Engineer: The target is a DUF86 domain-containing protein from Rathayibacter.

Target sequence: MTDRAARWLALIVEDCEKARDLVHRGHAAFEEDPALPLAFEALANRIGDLAKRLVHLDPVQFSEPLWSIAAKNRDFIVHHYDIVDRDRLWLTVANDFPSVDELARQKLADSDSDA

Starting minibinder sequence: MSEKVKKIVEEIIEIVEEARKEGEKGNVLGSGLALDLLLEAVKNILTEEEYKEVEKESVKRALEMQ

Predicted structure:
């Protein structure tokens, strides 16, 4: 695994940890604090962009559909501005980012074994 | 809500619930991304009014799964 891929995976893990901490505040806090939807949008955009970079760099190593779908989700987030759009963003961050986190950590762990 | 819309929502939610269960195992698509893909798939075959009803009800039910 290249040094760039490892750095991008580490950034994904960091962003997923930030998202997890914010999700733990609960959906009610997400509805009440206008800063939280903005933070979720930023984290989702960053994670989607990093996923897109990983797939472009090495589509064989990053062939799991979750990478490509996370990259496409970035496009959906940019176009969602109402309450329903915010709830869809919540569902993605709360229910999908744990899987992205797990996959990124697995890729980093597999690379350390190969080294 | 029409019977057509009700049927579409039920089909979406069956898939979203399965995706939620599979997402708990890690490394797989979860319920949020699954819902987004399904809504995009139906968006172009429904009227705008039908789509808004499907979207609203599907999101409400997905939140209730939490």
């Amino acid at each position: 695994m290249t040094d760039r891929a490892a750095r991008w995976l580490a950034l994904i893990v960091e962003d997923c940890e930030k998202a997890r901490d914010l999700v733990h505040r609960g959906h009610a806090a997400f509805e009440e604090d206008p800063a939280l939807p903005l933070a979720f949008e930023a984290l989702a955009n960053r994670i989607g962009d990093l996923a897109k970079r990983l797939v472009h760099l090495d589509p064989v190593q990053f062939s799991e559909p979750l990478w490509s779908i996370a990259a496409k989700n970035r496009d959906f987030i940019v176009h969602h501005y109402d309450i329903v759009d915010r709830d869809r963003l919540w569902l993605t961050v709360a229910n999908d980012f744990p899987s992205v986190d797990e996959l990124a950590r697995q890729k980093l762990a597999d690379s350390d074994s190969d080294a | 809500m029409s019977e057509k819309v009700k049927k579409i929502v039920e089909e979406i939610i069956e898939i979203v619930e399965e995706a939620r269960k599979e997402g708990e195992k890690g490394n797989v698509l979860g319920s949020g991304l699954a819902l987004d893909l399904l809504l995009e798939a139906v968006k172009n075959i429904l009227t705008e009014e039908e789509y808004k009803e499907v979207e609203k009800e599907s999101v409400k039910r997905a939140l209730e799964m939490q």

Analyst: All structures and changes in binding here are predictions, not measurements.

Engineer: What does Asn27His/Asp36Leu/Leu37Val do to the starting binder?

Analyst: Predicted affinity is lower, so the starting design remains the template, the best so far. In the binder's loop, position 27 loses its contact with target Leu103 and its hydrogen bond to Gln106, while binder Val28 loses a backbone bond to target Ser99. On helix 2, Leu36 trades polar bonds for packing and Val37 still meets target Ile69. The loosened loop may be responsible, but no edit is isolated.

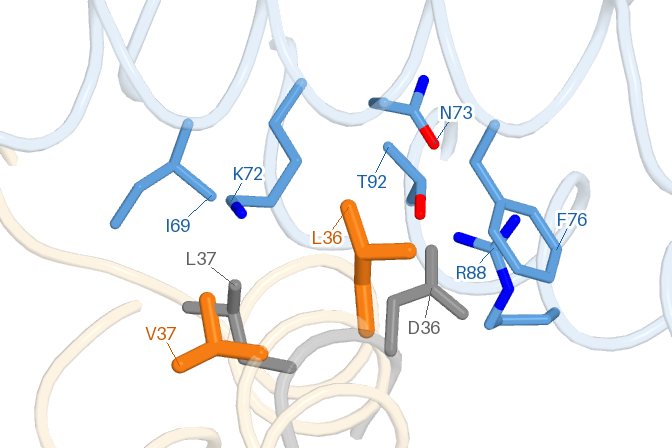
Asp36Leu/Leu37Val near target Ile69, Asn73 and Arg88, with old side chains gray, new ones orange and target residues blue. Only one of the repeated predictions is pictured each time, with dashes for its possible hydrogen bonds; some don't hold up in repeat predictions, and the text doesn't count them.

Engineer: How does Ser31Ala/Glu55Pro/Leu63Phe fare?

Analyst: The modelled interface deteriorates sharply, leaving no reliable binding pose. In the template, Ser31 hydrogen-bonds to target Asn95, Glu55 pairs with target Arg88, and Leu63 rests against target His27, Asp87 and Leu91. Proline at 55 removes the charge and could distort helix 3, though any of these edits may contribute.

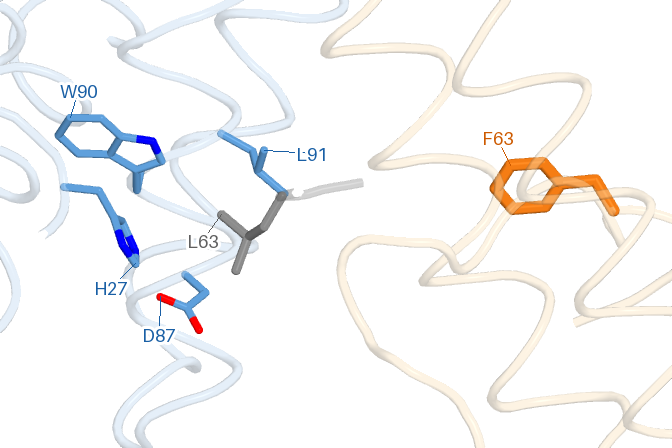
Leu63Phe laid onto the template's pose, beside target His27, Asp87, Trp90 and Leu91.

Engineer: What about Ile13Met/Lys25Leu/Asp36Leu?

Analyst: Predicted affinity is higher, and this becomes the template. Binder Asp36 gives up a hydrogen bond to target Asn73 and a salt bridge to Arg88, and leucine instead lies against the target's Lys72, Asn73, Phe76 and Arg88. Neighbouring binder leucines 35 and 37 gain contacts, although the loop loses hydrogen bonds to target Ser99 and Gln106. Positions 13 and 25 make no lasting contact, so nonpolar packing at 36 is a plausible explanation. However, that edit also appears in the first round, so its companions matter.

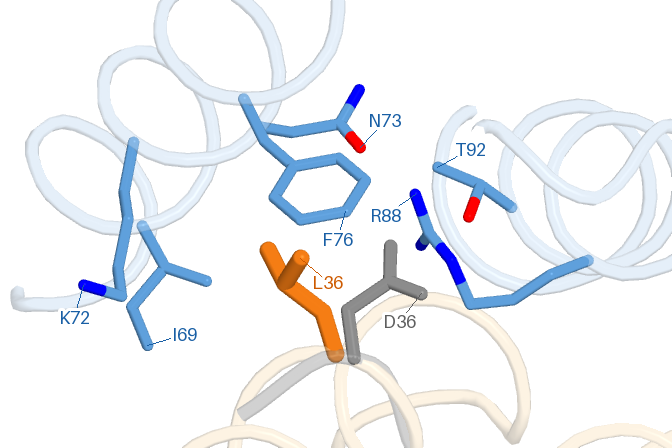
Asp36Leu among target Lys72, Asn73, Phe76 and Arg88.

Engineer: And Leu29Phe, in the loop?

Analyst: The modelled interface deteriorates. Leucine touches target Ile69, while phenylalanine reaches both Ile69 and Pro65. The added contact doesn't explain the decline, and the template keeps Leu29.

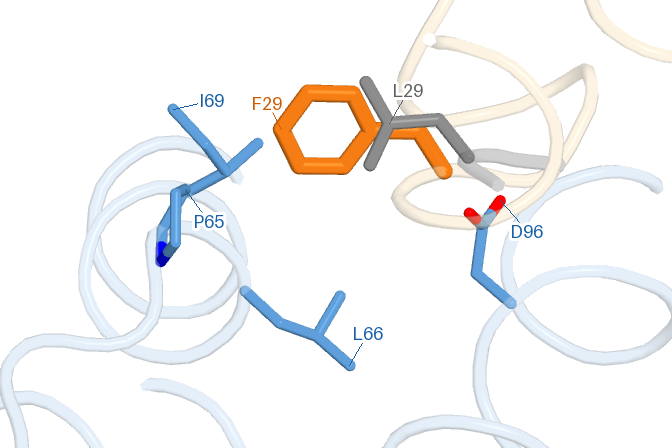
Leu29Phe beside target Pro65, Leu66 and Ile69.

Engineer: What happens with Leu35Asn/Leu37Arg/Glu55Arg?

Analyst: Predicted affinity is much lower, and the binder cannot be placed reliably. The template's Leu35 leans on target Arg88, and its Leu37 on target Ile69 and Lys72. Polar replacements probably spoil that packing. Arginine at 55 could relieve repulsion from target Asp85, but would also bring positive charge near target Arg88.

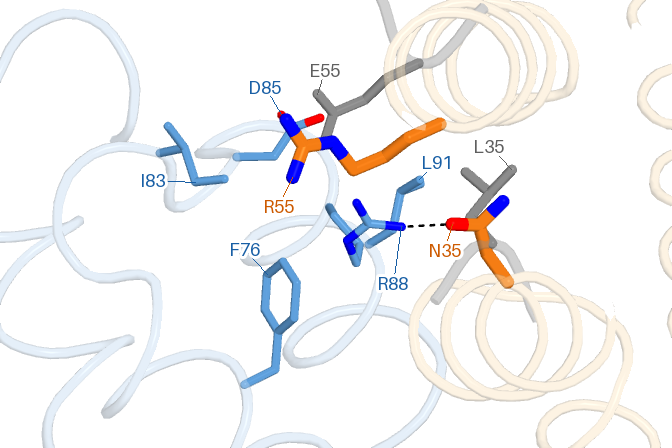
Leu35Asn/Glu55Arg with target Phe76, Asp85 and Arg88.

Engineer: What comes of Gly30Gln/Gly32Ser?

Analyst: The modelled interface deteriorates severely, with no dependable pose. In the template, both glycines sit where the loop enters helix 2, and their backbones hydrogen-bond to target Asp96. Side chains may crowd that close approach or alter the turn, though this round cannot separate the two positions.

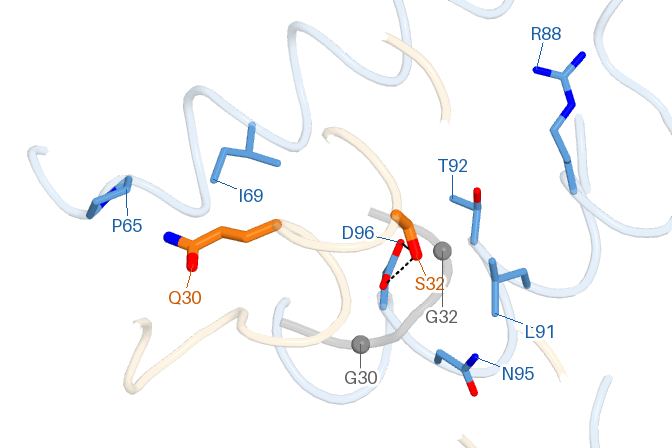
Gly30Gln/Gly32Ser near target Thr92, Asn95 and Asp96.

Engineer: How about Leu29Ala/Gly32Asn/Gln66Phe?

Analyst: Predicted affinity is far lower, and the pose is again uncertain. The edits shorten a side chain touching target Ile69, replace a glycine bonded to target Asp96, and enlarge the binder's terminal residue beside target Leu91. Losing Gly32 is common to this round and the previous one, which suggests that it matters without proving it.

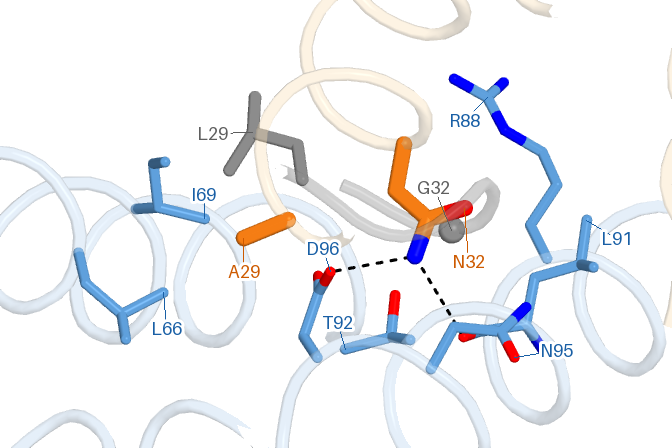
Leu29Ala/Gly32Asn with target Ile69, Thr92 and Asp96.

Engineer: What does Leu29Arg/Leu63His give?

Analyst: Much lower predicted affinity, with no trustworthy pose. The template's Leu29 meets target Ile69, and its Leu63 meets target His27, Asp87 and Leu91. Two separate nonpolar contacts become polar at once, so the loss cannot be assigned to either edit.

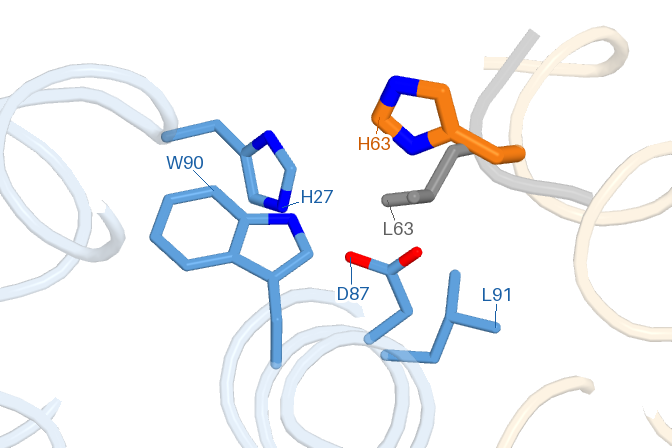
Leu63His beside target His27, Asp87, Trp90 and Leu91.

Engineer: And Leu33Phe, on helix 2?

Analyst: The modelled interface improves, and Phe33 joins the template. It keeps leucine's contacts with target Ile69, Asn73, Thr92 and Asp96, including the backbone bond to Asp96, and also reaches the target's Leu66, Ala70 and Val100. The ring appears to fill a largely nonpolar pocket more completely, outweighing the contacts that binder Leu35 and Leu36 lose with target Arg88.

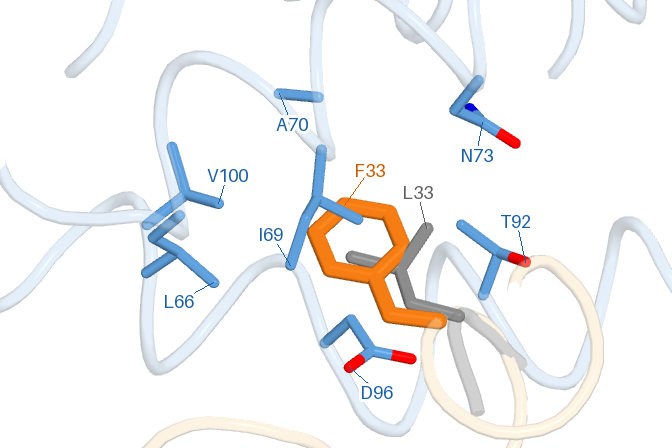
Leu33Phe among target Leu66, Ile69, Ala70, Asp96 and Val100.

Engineer: What is the effect of Leu36Trp/Val59Pro?

Analyst: Predicted affinity is far lower. Tryptophan keeps target Phe76 but leaves Lys72 and Asn73 for Val84, Arg88 and a hydrogen bond to Thr92. On helix 3, position 59 shifts from target Asp87 to Asp85, and binder Ala62 loses target Leu91. Proline may bend the helix, or the bulky tryptophan may displace the binder.

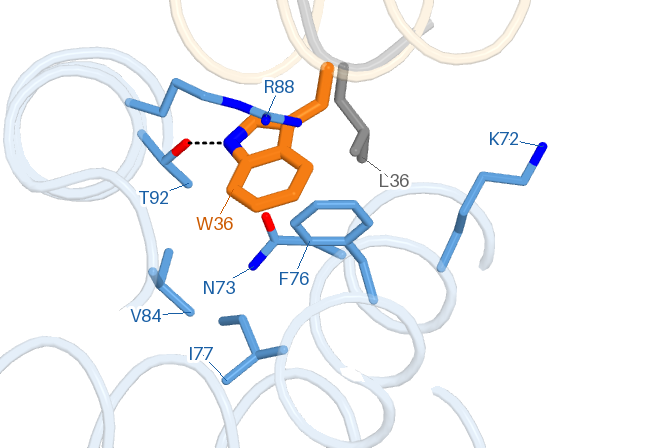
Leu36Trp with target Phe76, Val84, Arg88 and Thr92.

Engineer: How does Ser31Pro do?

Analyst: Predicted affinity is essentially unchanged, so the template keeps serine. A hydrogen bond to target Asn95 becomes a packing contact with the same residue, apparently an even trade. Proline is often tolerated at the start of a helix, as here, where no backbone NH is needed for helical bonding.

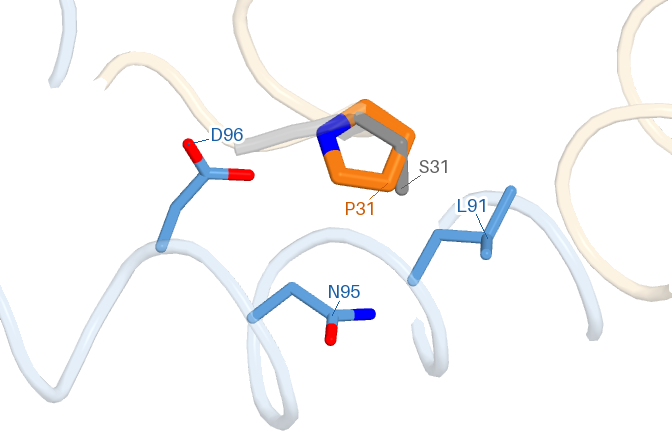
Ser31Pro beside target Leu91, Asn95 and Asp96.

Engineer: What about Glu55Asp/Gln66Tyr?

Analyst: The modelled interface deteriorates greatly. The shorter Asp55 keeps the salt bridge to target Arg88, but loses its packing there and sits near the like charge of target Asp85. Binder Gln66 grazes target Trp90, Leu91 and Asn95, whereas tyrosine grazes only Asn95. Either edit could be costly.

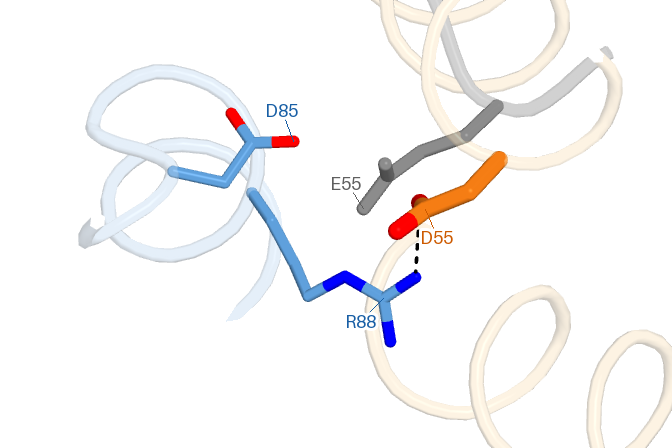
Glu55Asp with target Asp85 and Arg88.

Engineer: What follows from Phe33Leu/Leu37Ile/Glu40Lys?

Analyst: Predicted affinity is much lower. Returning to Leu33 gives up target Leu66, Ala70 and Val100. Binder positions 36 and 37 both lose target Lys72, Lys40 puts a like charge beside it, and binder Ser31 loses its bond to target Asn95. A less filled pocket and charge repulsion probably add up.

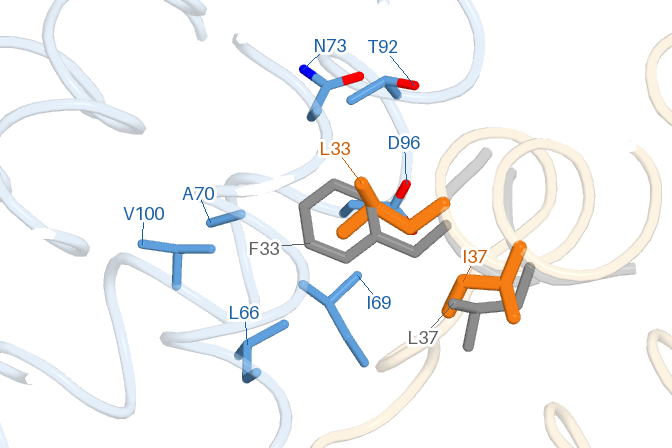
Phe33Leu/Leu37Ile near target Leu66, Ile69, Ala70 and Val100.

Engineer: And Gln66Leu, at the binder's C-terminus?

Analyst: The modelled interface deteriorates sharply. Glutamine's light touches on target Trp90, Leu91 and Asn95 give way to packing against Leu91 alone. A polar side chain may suit this chain end better, but the contacts don't explain so large a loss.

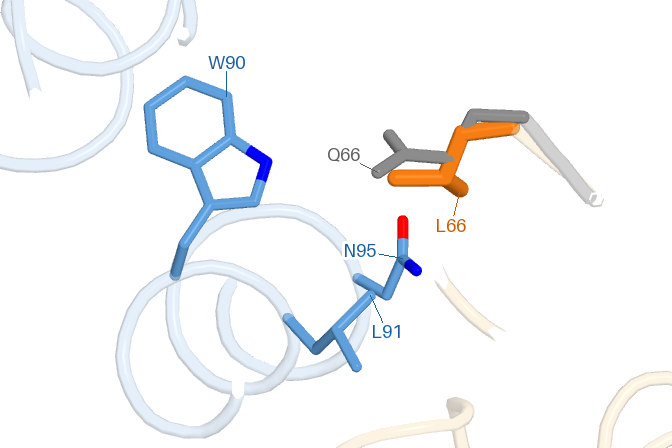
Gln66Leu beside target Trp90, Leu91 and Asn95.

Engineer: How does Val28Pro/Ser31Pro/Ala34Ser fare?

Analyst: Predicted affinity is higher, and all three edits enter the template. Contacts change little: Pro28 brushes target Ser99 as valine does, Pro31 rests on target Asn95 instead of hydrogen-bonding to it, and position 34 still makes no steady contact. The prolines may stiffen the loop and helix start in a useful shape. Since Ser31Pro alone is neutral, the gain seems to need at least one of the other edits.

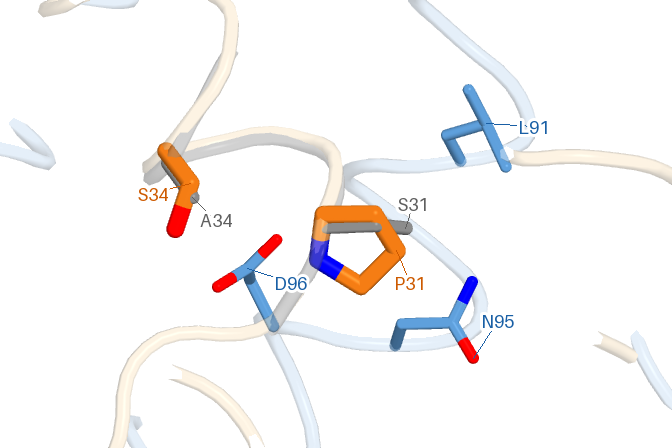
Ser31Pro/Ala34Ser with target Leu91, Asn95 and Asp96.

Engineer: What does Leu63Ala do, on helix 3?

Analyst: The modelled interface deteriorates. Leucine lies against target Asp87 and Leu91, while alanine hardly reaches Leu91. Binder Pro28, Pro31 and Phe33 gain contacts, but these apparently fail to make up for the lost packing.

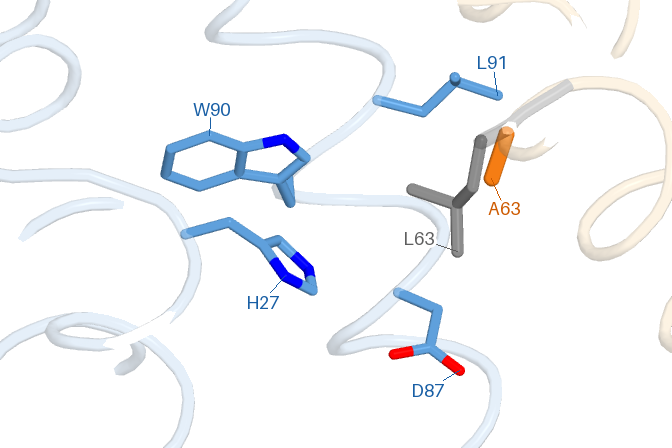
Leu63Ala near target His27, Asp87, Trp90 and Leu91.

Engineer: What happens with Asn27Glu/Glu40Asp/Lys43Glu?

Analyst: Predicted affinity stays about level, and the template is unchanged. Asp40 preserves glutamate's salt bridge to target Lys72, suggesting that either acid serves. Position 27 loses only a faint touch on target Leu66, and position 43 has no lasting contact before or after.

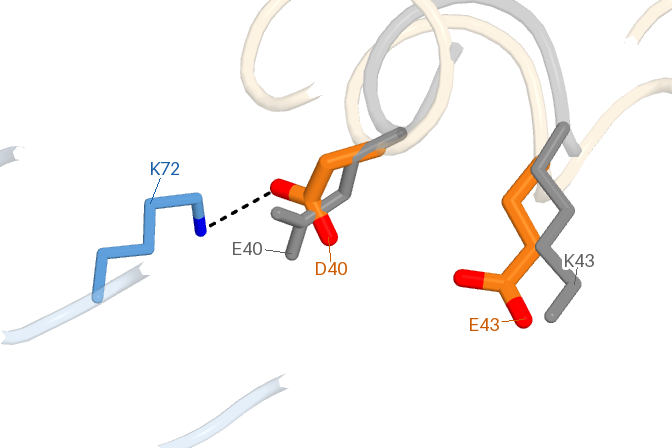
Glu40Asp/Lys43Glu with target Lys72.

Engineer: And Asn27Glu/Leu29Arg?

Analyst: The modelled interface improves, making this the template. Position 29 leaves target Ile69, and arginine forms a hydrogen bond to target Ser99 and a salt bridge to Glu102. Binder Leu25 now settles against target Glu102, Leu103 and Gln106, while position 27 still just grazes target Leu66. Arginine seems the likelier contributor, though it isn't tested alone. The earlier loss with Leu29Arg/Leu63His may therefore reflect the histidine or the different template.

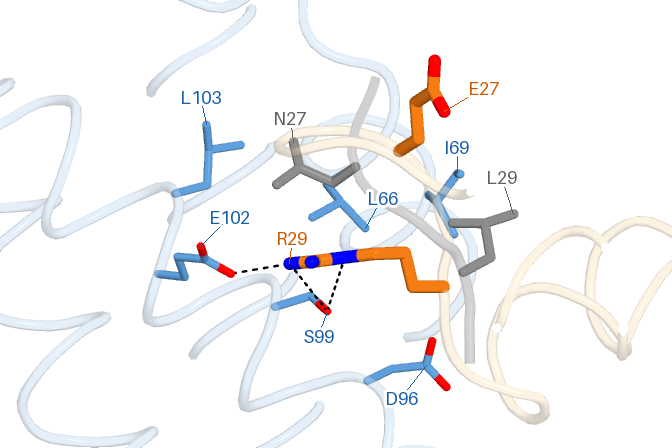
Asn27Glu/Leu29Arg near target Leu66, Ile69, Ser99 and Glu102.

Engineer: What comes of Ala62Ser/Leu63Tyr?

Analyst: Predicted affinity is far lower, and no reliable pose emerges. Both template residues lie against target Leu91, with Leu63 also touching target Asp87. Serine adds polarity and tyrosine adds bulk, and either might disturb the fit around that nonpolar side chain.

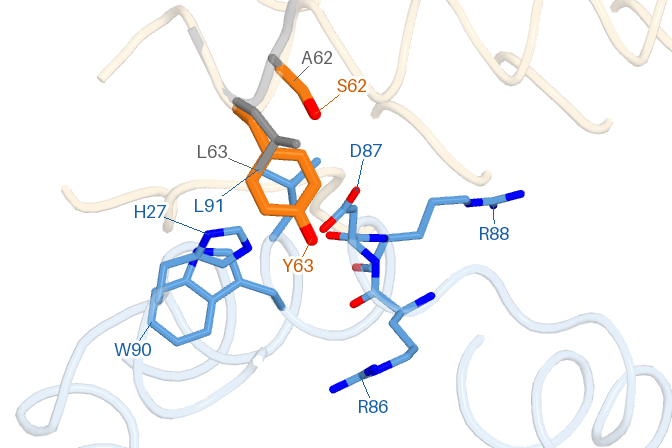
Ala62Ser/Leu63Tyr laid onto the template's pose, beside target Asp87, Trp90 and Leu91.

Engineer: Which design is best overall?

Analyst: The template from the Asn27Glu/Leu29Arg round, whose predicted affinity is far higher than the starting binder's. It carries Ile13Met/Lys25Leu/Asn27Glu/Val28Pro/Leu29Arg/Ser31Pro/Leu33Phe/Ala34Ser/Asp36Leu.

Its sequence: MSEKVKKIVEEIMEIVEEARKEGELGEPRGPGFSLLLLLEAVKNILTEEEYKEVEKESVKRALEMQ

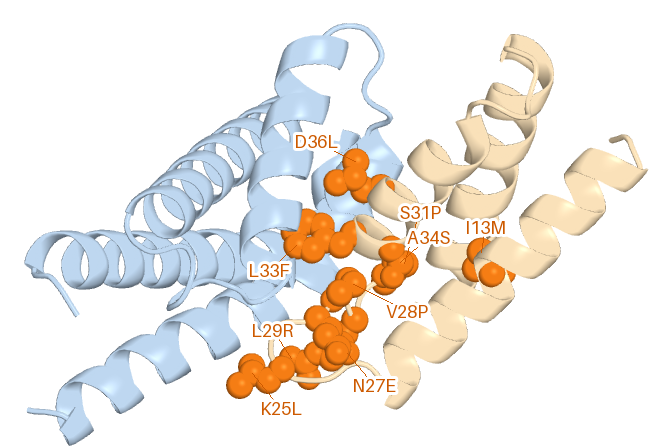
The whole final complex, with the target pale blue, the binder pale orange and side chains that differ from the start as orange spheres.

Engineer: So what does this target want from a binder?

Analyst: The predictions favor phenylalanine at binder position 33, in the pocket lined by target Leu66, Ile69, Ala70 and Val100. That is the only gain traced to a single edit. Beside it, they favor keeping Gly30 and Gly32, whose backbones join that of Phe33 in bonding to target Asp96.

Combined edits support prolines at 28 and 31, Arg29 facing target Ser99 and Glu102, and Leu25 against target Leu103. On helix 2, the best design has leucines at 36 and 37 covering target Ile69, Lys72 and Phe76, and an acid at 40 pairing with Lys72. Further along, binder Glu55 and Val59 meet target Arg88, Ala62 and Leu63 cover target Leu91, and Gln66 hydrogen-bonds to target Asn95.

Single edits argue against phenylalanine at 29, alanine at 63 and leucine at 66. Less certainly, because these edits come in groups, the predictions disfavor replacing the two glycines, prolines within helix 3, rings at 63, and positive charges near target Lys72 or Arg88.